A tryptophan on a helix of the target, a biliverdin-producing heme oxygenase from Gammaproteobacteria, stood out in a site otherwise rich in polar and charged residues. The starting design was an 81-residue minibinder that met this site with two helices. All structures and binding effects described here were predicted by a model, and experiments might show something different.

Target sequence: MTFFNELCKSTEAEQQYLLSAPIIAEALAGRITLAQYQAFLTQAFHHVKHTTPLLMRAGSRISHQHEWMRRAIIEYINEEYGHERWILNDLKATGLSPKLIEQSEPHTSTAAMVALVYHRIDDIHPASFFGMAHVLEGTSVKLATQAAGKIQAQLNLPNSAFSYLLSHGDLDQEHVAFFETLMNKVTEAAAQDAIITTAKHVYRLYGDMFRAIPSLASEQPSMNVELAS

Starting design: MDEEFEFKNDVELLEDQIEYAGRKNSDKMLAFFANVLEEKHPELKDVADEFRVLIEEAKGDPEELKKVVKTIKKKIKEVLQ

The predicted pose of the binder on its target:
């Protein structure tokens, strides 16, 4: 069994915890509210803004004998850099102030997810970052394109509100194969264990974030109501 | 220092997004951003129309898509100056 296949197999239960979050089914059915979409993007901003710093942290700690992994991190930075700006622009298109979003506090699960990955990069193994990448990219590929069209139609939002979901919805086979090929180069047992364990934790915390969205959406009614005016 | 974190130029971000879509060789993403270009900047409708035509003519060829991106960024700059 390849390491990528082992990673997928060993984290199936945690993936089901994430995918069973009720708001995912509601989004695919076109039944989420504007406030819920805005809450999702706000939490996405709060973890996505850490993607480049996390990659730089992991890259700085990769040993010289694993330069192929540092090179992969460089490619990820080039691909992902600045996507938090896309999210802020999408939120502006829904009627929210980017400045107020930047100044807001993340939900505990979002903050904990980022903090956990920093800790695991620093204190366990720098390859831990790829556990987070596995969860976030795998989830986006499965869900984003289907959800975006239904959300846009349901909420009558402009195209400019969906650049973040678009960027994560249509991956070509080369992008999917890149991560699988990268994981299959990981032969060090400590790195493999770190990736799997990190993915399990991120699946749980990311699932908690999705489960918090309805409550978060209800806490910001005044900002969301102004869009209808 | 606060200005480093503020998005000041909507066109600059859209150009970055178009560059990204070109690097991904994604006709779908490029067409999406052609639509966003017209939606946010109606004065660039002719540029957006040309963008959609050039995307189709490139037929997914990475080298042709690079030329499309370069051409469209130049035309955006010319209209907004």
């Amino acid at each position: 069994m390849t390491f990528f296949n082992e990673l997928c197999k060993s984290t199936e239960a945690e993936q089901q915890y994430l995918l069973s979050a009720p708001i995912i089914a509601e989004a695919l059915a076109g039944r989420i509210t504007l406030a819920q979409y805005q809450a999702f993007l706000t939490q996405a901003f709060h973890h996505v803004k850490h993607t480049t710093p996390l990659l730089m942290r992991a890259g700085s700690r990769i040993s010289h004998q694993h330069e192929w992994m540092r090179r992969a991190i460089i490619e990820y930075i080039n691909e992902e850099y600045g996507h938090e700006r896309w999210i802020l622009n999408d939120l502006k298109a829904t009627g929210l102030s980017p400045k107020l979003i930047e100044q807001s506090e993340p939900h505990t699960s979002t903050a904990a997810m980022v903090a956990l990955v920093y800790h695991r990069i620093d204190d366990i193994h720098p390859a831990s970052f790829f556990g987070m990448a596995h969860v976030l990219e795998g989830t986006s590929v499965k869900l984003a394109t289907q959800a975006a069209g239904k959300i846009q139609a349901q909420l009558n939002l402009p195209n400019s509100a969906f650049s973040y979901l678009l960027s994560h919805g249509d991956l070509d086979q080369e992008h999917v194969a890149f991560f699988e090929t990268l994981m299959n180069k990981v032969t060090e047992a400590a790195a493999q264990d770190a990736i799997i364990t990190t993915a399990k934790h991120v699946y749980r915390l990311y699932g908690d974030m999705f489960r918090a969205i309805p409550s978060l959406a209800s806490e910001q009614p005044s900002m969301n109501v102004e869009l209808a005016s | 220092m606060d200005e480093e974190f503020e998005f000041k130029n909507d066109v600059e971000l859209l150009e970055d997004q178009i560059e990204y879509a070109g690097r991904k060789n994604s006709d779908k993403m490029l067409a999406f951003f052609a639509n966003v270009l017209e939606e946010k900047h109606p004065e660039l409708k002719d540029v957006a129309d040309e963008f959609r035509v050039l995307i189709e003519e490139a037929k997914g060829d990475p080298e042709e898509l690079k030329k499309v991106v370069k051409t469209i960024k130049k035309k955006i700059k010319e209209v907004l100056q």

Binder helix 1 lay across the tryptophan, W86, and the nearby target residues E79, H83, R85 and N89. Helix 2 mainly followed the target stretch from P158 to D170. Each mutant was made from the best design so far, the incumbent, and compared with it. Replacements were carried forward only when a mutant became the new incumbent.

## N35M

Binder N35, on helix 2, only grazed target N159. Replacing it with methionine left predicted affinity about the same. M35 rested against N159, and binder E39 gained a hydrogen bond to target S160, but the added contact brought no evident benefit.

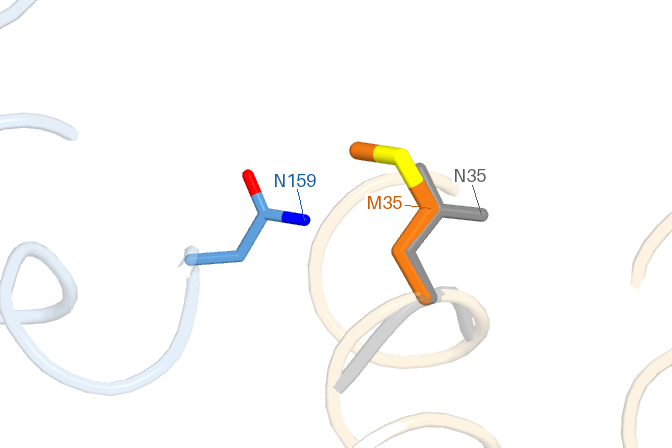
N35M beside target N159, with the old side chain in gray, the new one in orange and target residues in blue. Throughout, dashed lines are the polar contacts of just the one model drawn; the text follows the consensus of the predictions, so the two can differ.

## Q17M

Q17M replaced a helix 1 glutamine that lay against target W86 and hydrogen-bonded to target S163. Predicted affinity fell sharply. Methionine touched both residues but made no hydrogen bond, and binder D16, Y20 and F32 lost interactions with target R85, E79 and S163, respectively. The glutamine amide probably helped to seat the surrounding interface.

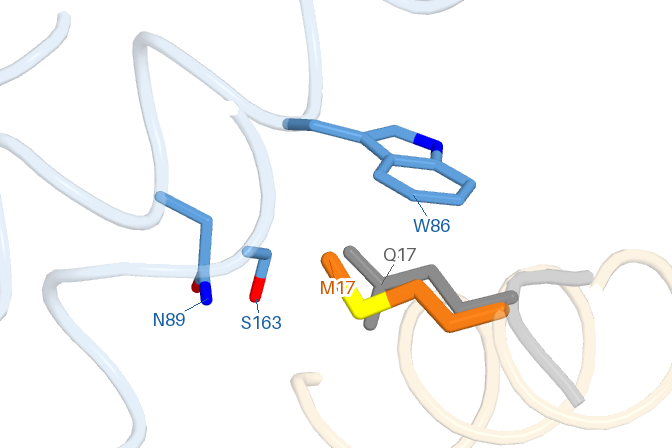
Q17M with target W86, N89 and S163.

## Q17A

The same glutamine, spanning target W86 and S163, was next shortened to alanine. This mutant was a far poorer predicted binder, and it could not be placed reliably on the target. A methyl group presumably supplied neither the reach nor the polarity of glutamine.

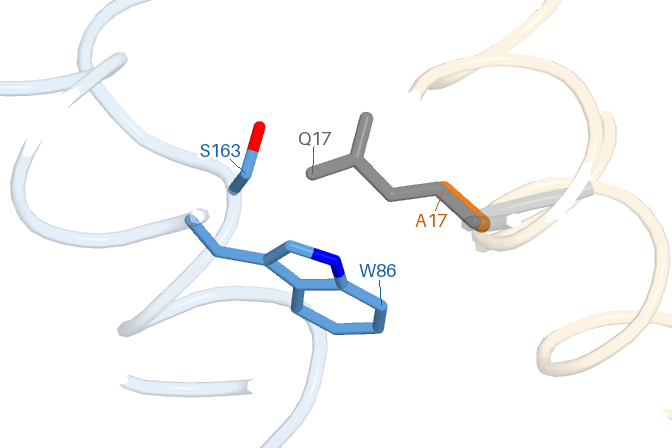
Q17A with target W86 and S163.

## D10V

On helix 1, D10 made marginal contact with target N89. Its replacement by valine was predicted to be harmless, though no improvement. V10 had no lasting target contact, while binder E39 gained a hydrogen bond to target S160. Position 10 appeared peripheral.

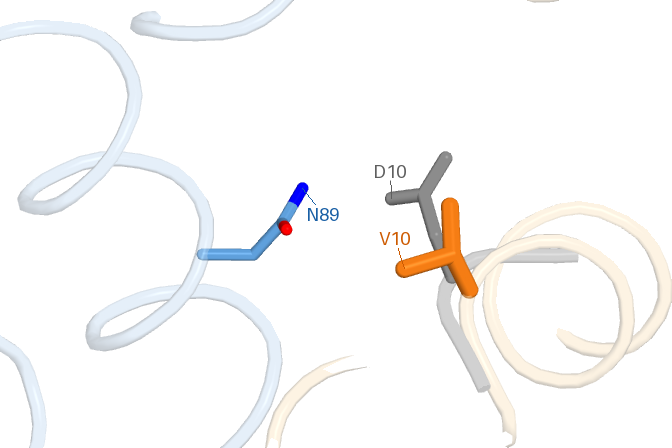
D10V near target N89.

## L13R and Q17I

This mutant paired L13R, at a leucine resting on target R85 and N89, with Q17I, at the glutamine touching target W86 and S163. The pair was predicted to be very harmful. No dependable bound arrangement emerged. Arginine may have been repelled by R85, and isoleucine lacked the amide, but their effects could not be separated.

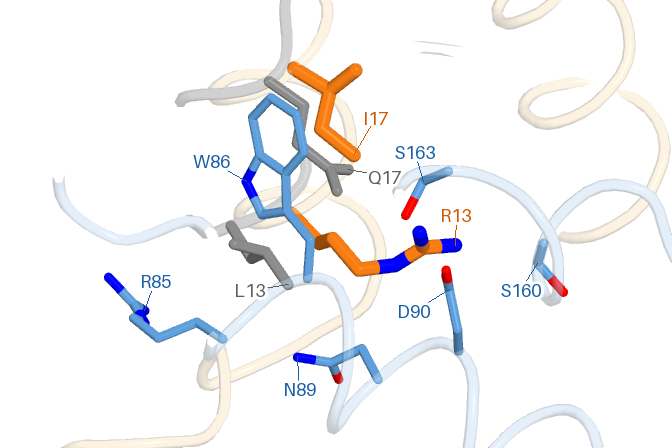
L13R and Q17I among target R85, W86, N89, D90, S160 and S163.

## V36N

Binder V36 sat against target N159 and S160. With asparagine in its place, predicted affinity fell. N36 retained only the S160 contact, binder E39 no longer nestled against N159, and binder Q17 lost its hydrogen bond to target S163. A compact nonpolar side chain seemed to fit this spot better than an amide.

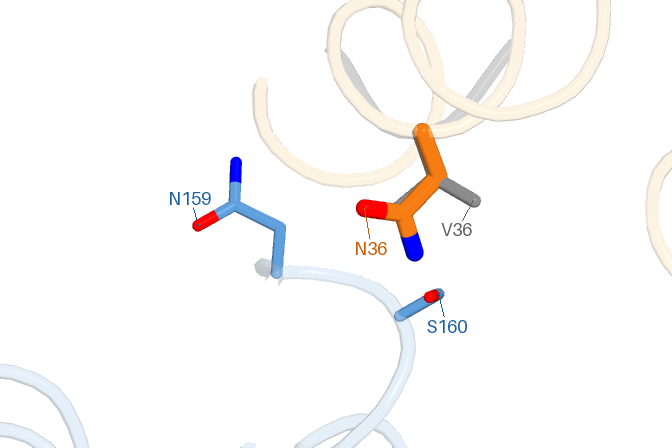
V36N with target N159 and S160.

## R23Q

R23Q removed a positive charge from helix 1, where arginine had brushed target N78. Predicted affinity was essentially unchanged. Glutamine found no steady partner, and the salt bridge from binder K28 to target D170 disappeared, suggesting that neither interaction contributed much.

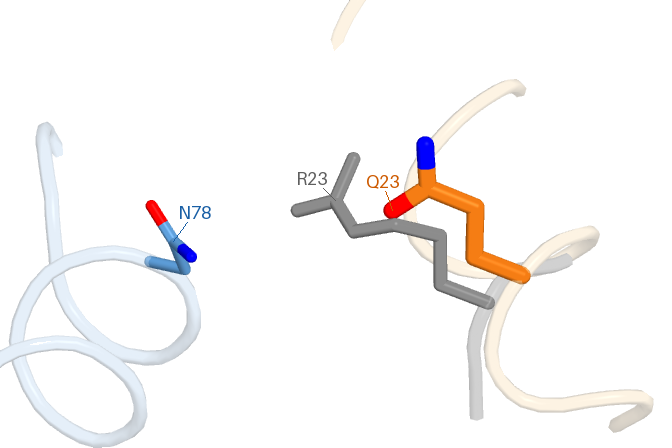
R23Q near target N78.

## F32H

F32H exchanged one ring for another on helix 2, where phenylalanine touched target N159, F162, S163 and L166. Predicted affinity rose, and the mutant became the incumbent. Histidine gave up F162, kept the other contacts and hydrogen-bonded to S163. Binder E39 gained a hydrogen bond to target S160, while binder Q17 lost its bond to S163 and binder K28 its salt bridge with target D170. A ring able to pair with the serine hydroxyl probably suited this partly polar patch.

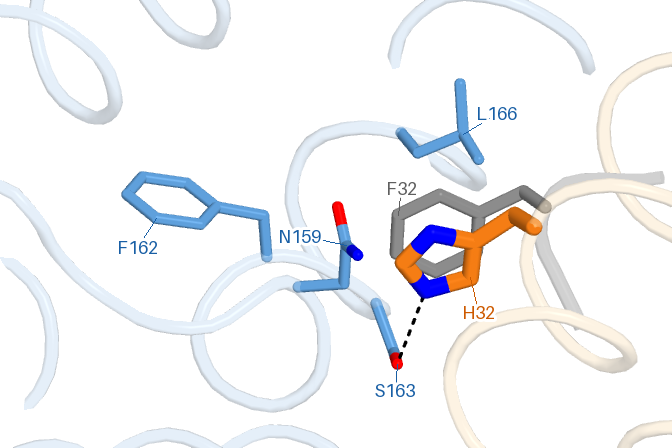
F32H with target N159, F162, S163 and L166.

## E39D

Binder E39 lay against target P158 and N159 and hydrogen-bonded to N159 and S160, including their backbone. Shortening it to aspartate gave a poorer predicted binder. D39 kept only a hydrogen bond to N159, and a new bond from binder R23 to the target N78 backbone did not compensate. Because the charge was preserved, lost reach was the likely cause.

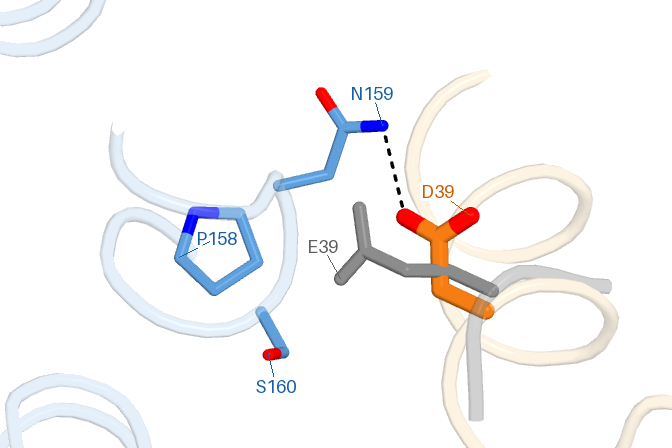
E39D with target P158, N159 and S160.

## K28R and H32E

K28R and H32E were introduced together on helix 2. In the incumbent, K28 touched target L166, while H32 contacted target N159, S163 and L166. Predicted affinity fell steeply. R28 lay against target D170, and E32 retained only L166, although binder Q17 regained its bond to S163 and binder F33 reached L166. Losing the ring was a plausible cause, but neither replacement was tested alone.

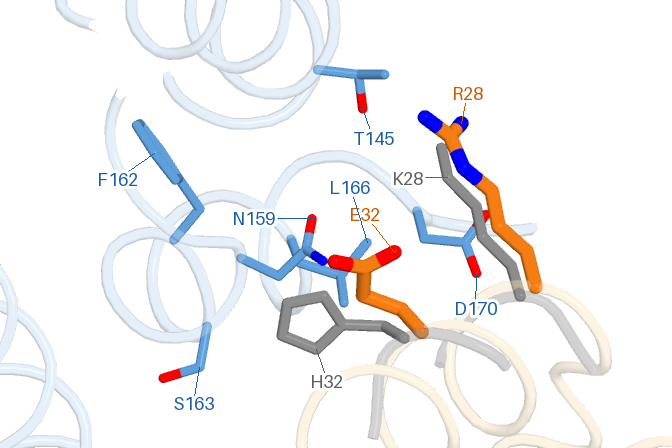
K28R and H32E among target T145, N159, F162, S163, L166 and D170.

## F5E and M29L

F5E altered a helix 1 residue with no regular target contact, and M29L a helix 2 residue touching target W86, L166 and S167. The combination was predicted to be helpful, and both replacements joined F32H in the incumbent. E5 stayed clear of the target, and L29 kept L166 and S167 but not W86. These contacts did not explain the gain, which may have come from the less flexible leucine, the added negative charge or both.

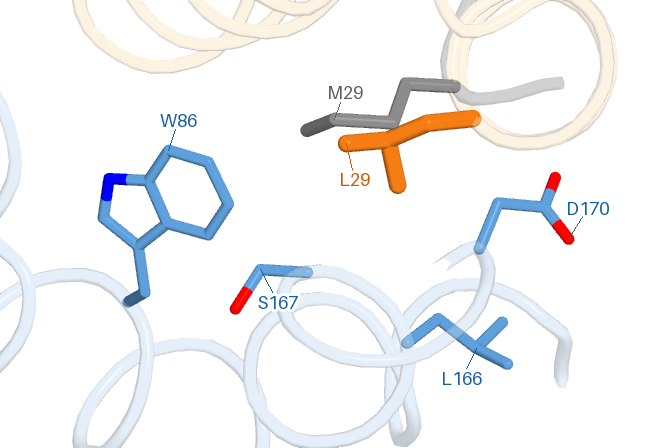
M29L with target W86, L166, S167 and D170.

## E39S

Serine replaced binder E39, which had engaged target P158, N159 and S160. The result was a far poorer predicted binder. S39 held none of these contacts, consistent with a side chain too short to span the gap and lacking the carboxylate that aspartate had preserved.

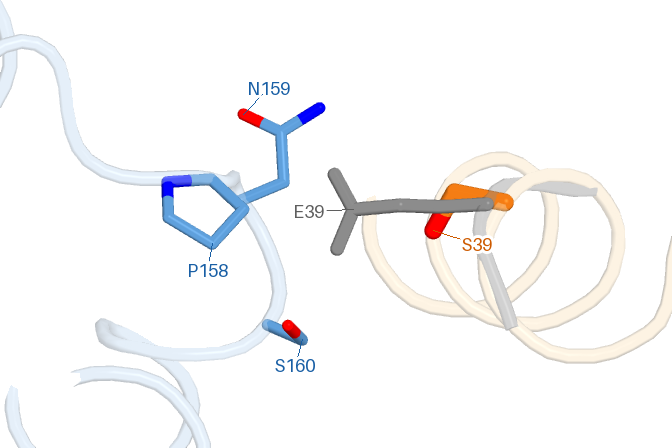
E39S with target P158, N159 and S160.

## D16E

D16E lengthened a helix 1 acid that, in this incumbent, only skimmed target R85. Predicted affinity held about level. E16 formed a salt bridge with R85, whose benefit may have been offset by the cost of ordering and desolvating flexible charged groups.

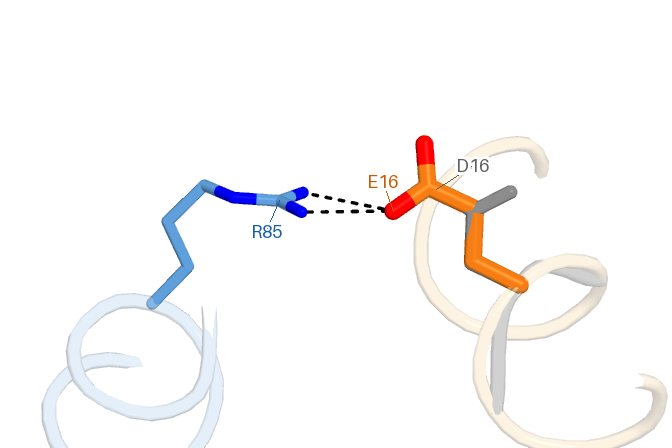
D16E beside target R85.

## G22A

Binder G22, on helix 1, had no persistent contact with the target. The alanine mutant was neither a better nor a poorer predicted binder. A22 also remained outside the interface, and alanine's greater tendency to form helices brought no apparent advantage.

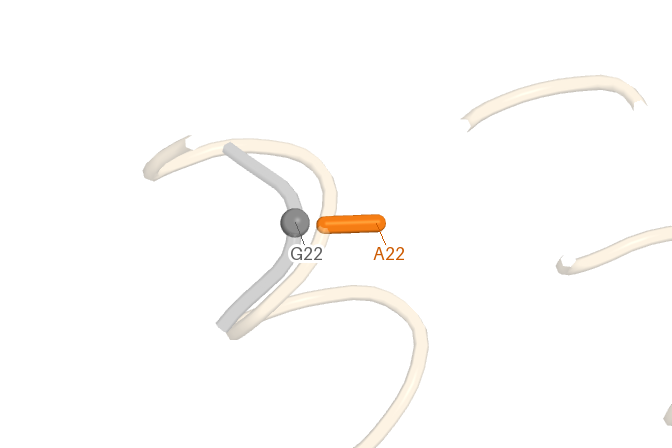
G22A, with no target residue close enough to be drawn.

## F7Y

F7Y added a hydroxyl to a helix 1 ring that did not consistently engage the target. The replacement was predicted to be neutral. Tyrosine found no target partner either, which probably explained the lack of effect.

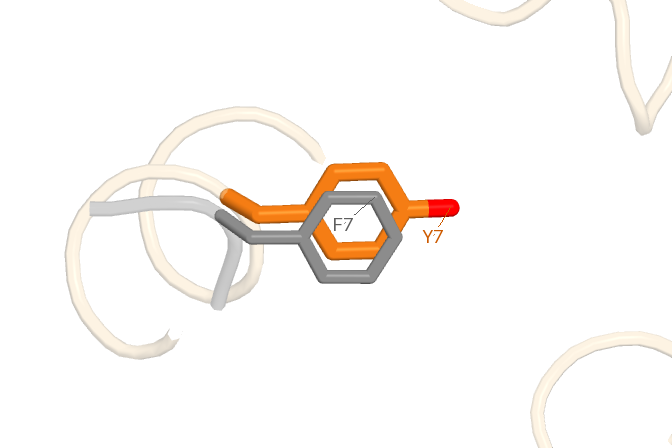
F7Y, with no target residue near enough to be shown.

## N35E and E39R

N35E changed a binder residue at the fringe of target N159, and E39R reversed the charge of the one bound to target P158, N159 and S160. A large fall in predicted affinity followed. E35 hydrogen-bonded to N159 and binder R23 to the target N78 backbone, but R39 made no stable contact. Binder V36 also lost N159, and binder K40 its close fit against S160. The earlier position 39 mutants pointed to E39R as the likely cause, although N35E could have contributed.

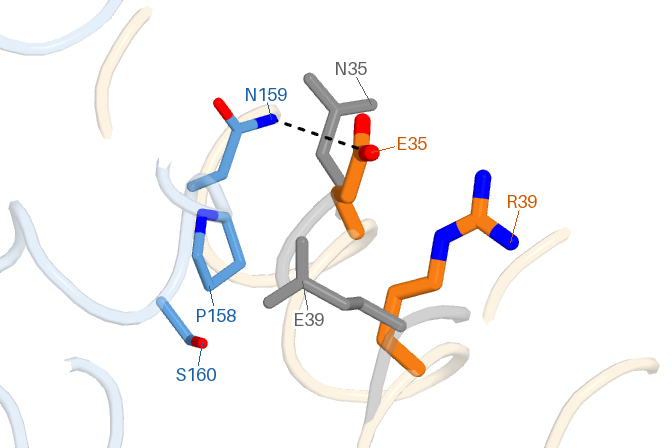
N35E and E39R with target P158, N159 and S160.

## D16Y and K28Y

Tyrosines replaced binder D16, which lightly touched target R85, and binder K28, which now rested on target D170. Together they were predicted to be harmful. Y16 hydrogen-bonded to the backbone of target Y81, and Y28 lay against target L166. Each replacement removed a charge complementary to its former neighbor and added bulk, so either might have been responsible.

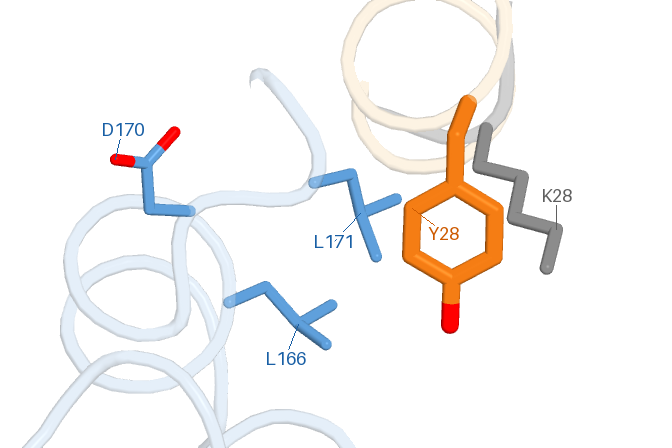
K28Y with target L166, D170 and L171.

## The resulting design

The best design carried F5E, M29L and F32H. It was a far better predicted binder than the starting design, and its interface was modelled with confidence.

Final design: MDEEEEFKNDVELLEDQIEYAGRKNSDKLLAHFANVLEEKHPELKDVADEFRVLIEEAKGDPEELKKVVKTIKKKIKEVLQ

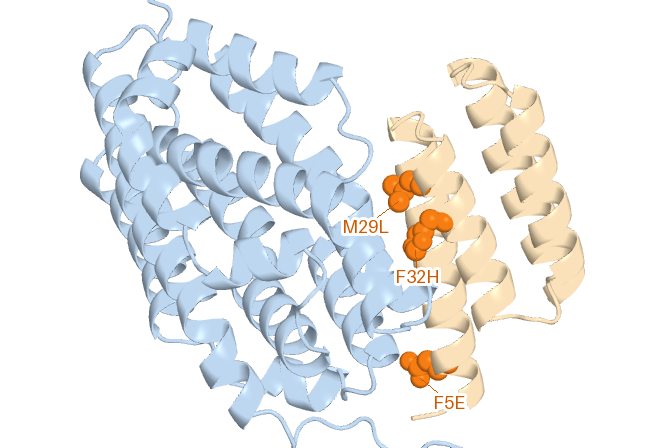
The whole final complex, with the target in pale blue, the binder in pale orange and side chains that differ from the start as orange spheres.

On binder helix 1, the predictions favored glutamine at position 17, against target W86. It was flanked by L13 on target R85 and N89 and by Y20 on target H83 and W86, while binder E6 and K24 formed salt bridges with target K92 and E79, respectively. These surrounding positions were not tested individually.

On helix 2, the predictions favored a hydrogen-bonding ring, histidine, at position 32 facing target S163, a compact nonpolar valine at 36, and a full-length glutamate at 39 to reach target N159 and S160. Binder L29, adopted together with E5, covered target L166 and S167, and the unvaried binder residues F33 and K40 linked the two halves of the site.

Added contacts at binder positions 16 and 35 offered no predicted gain, nor did replacements at 7, 10, 22 and 23. The changes to avoid were nonpolar residues at 17, asparagine at 36 and shorter side chains at 39, and, on the weaker evidence of paired replacements, an acid at 32 or a positive charge at 39.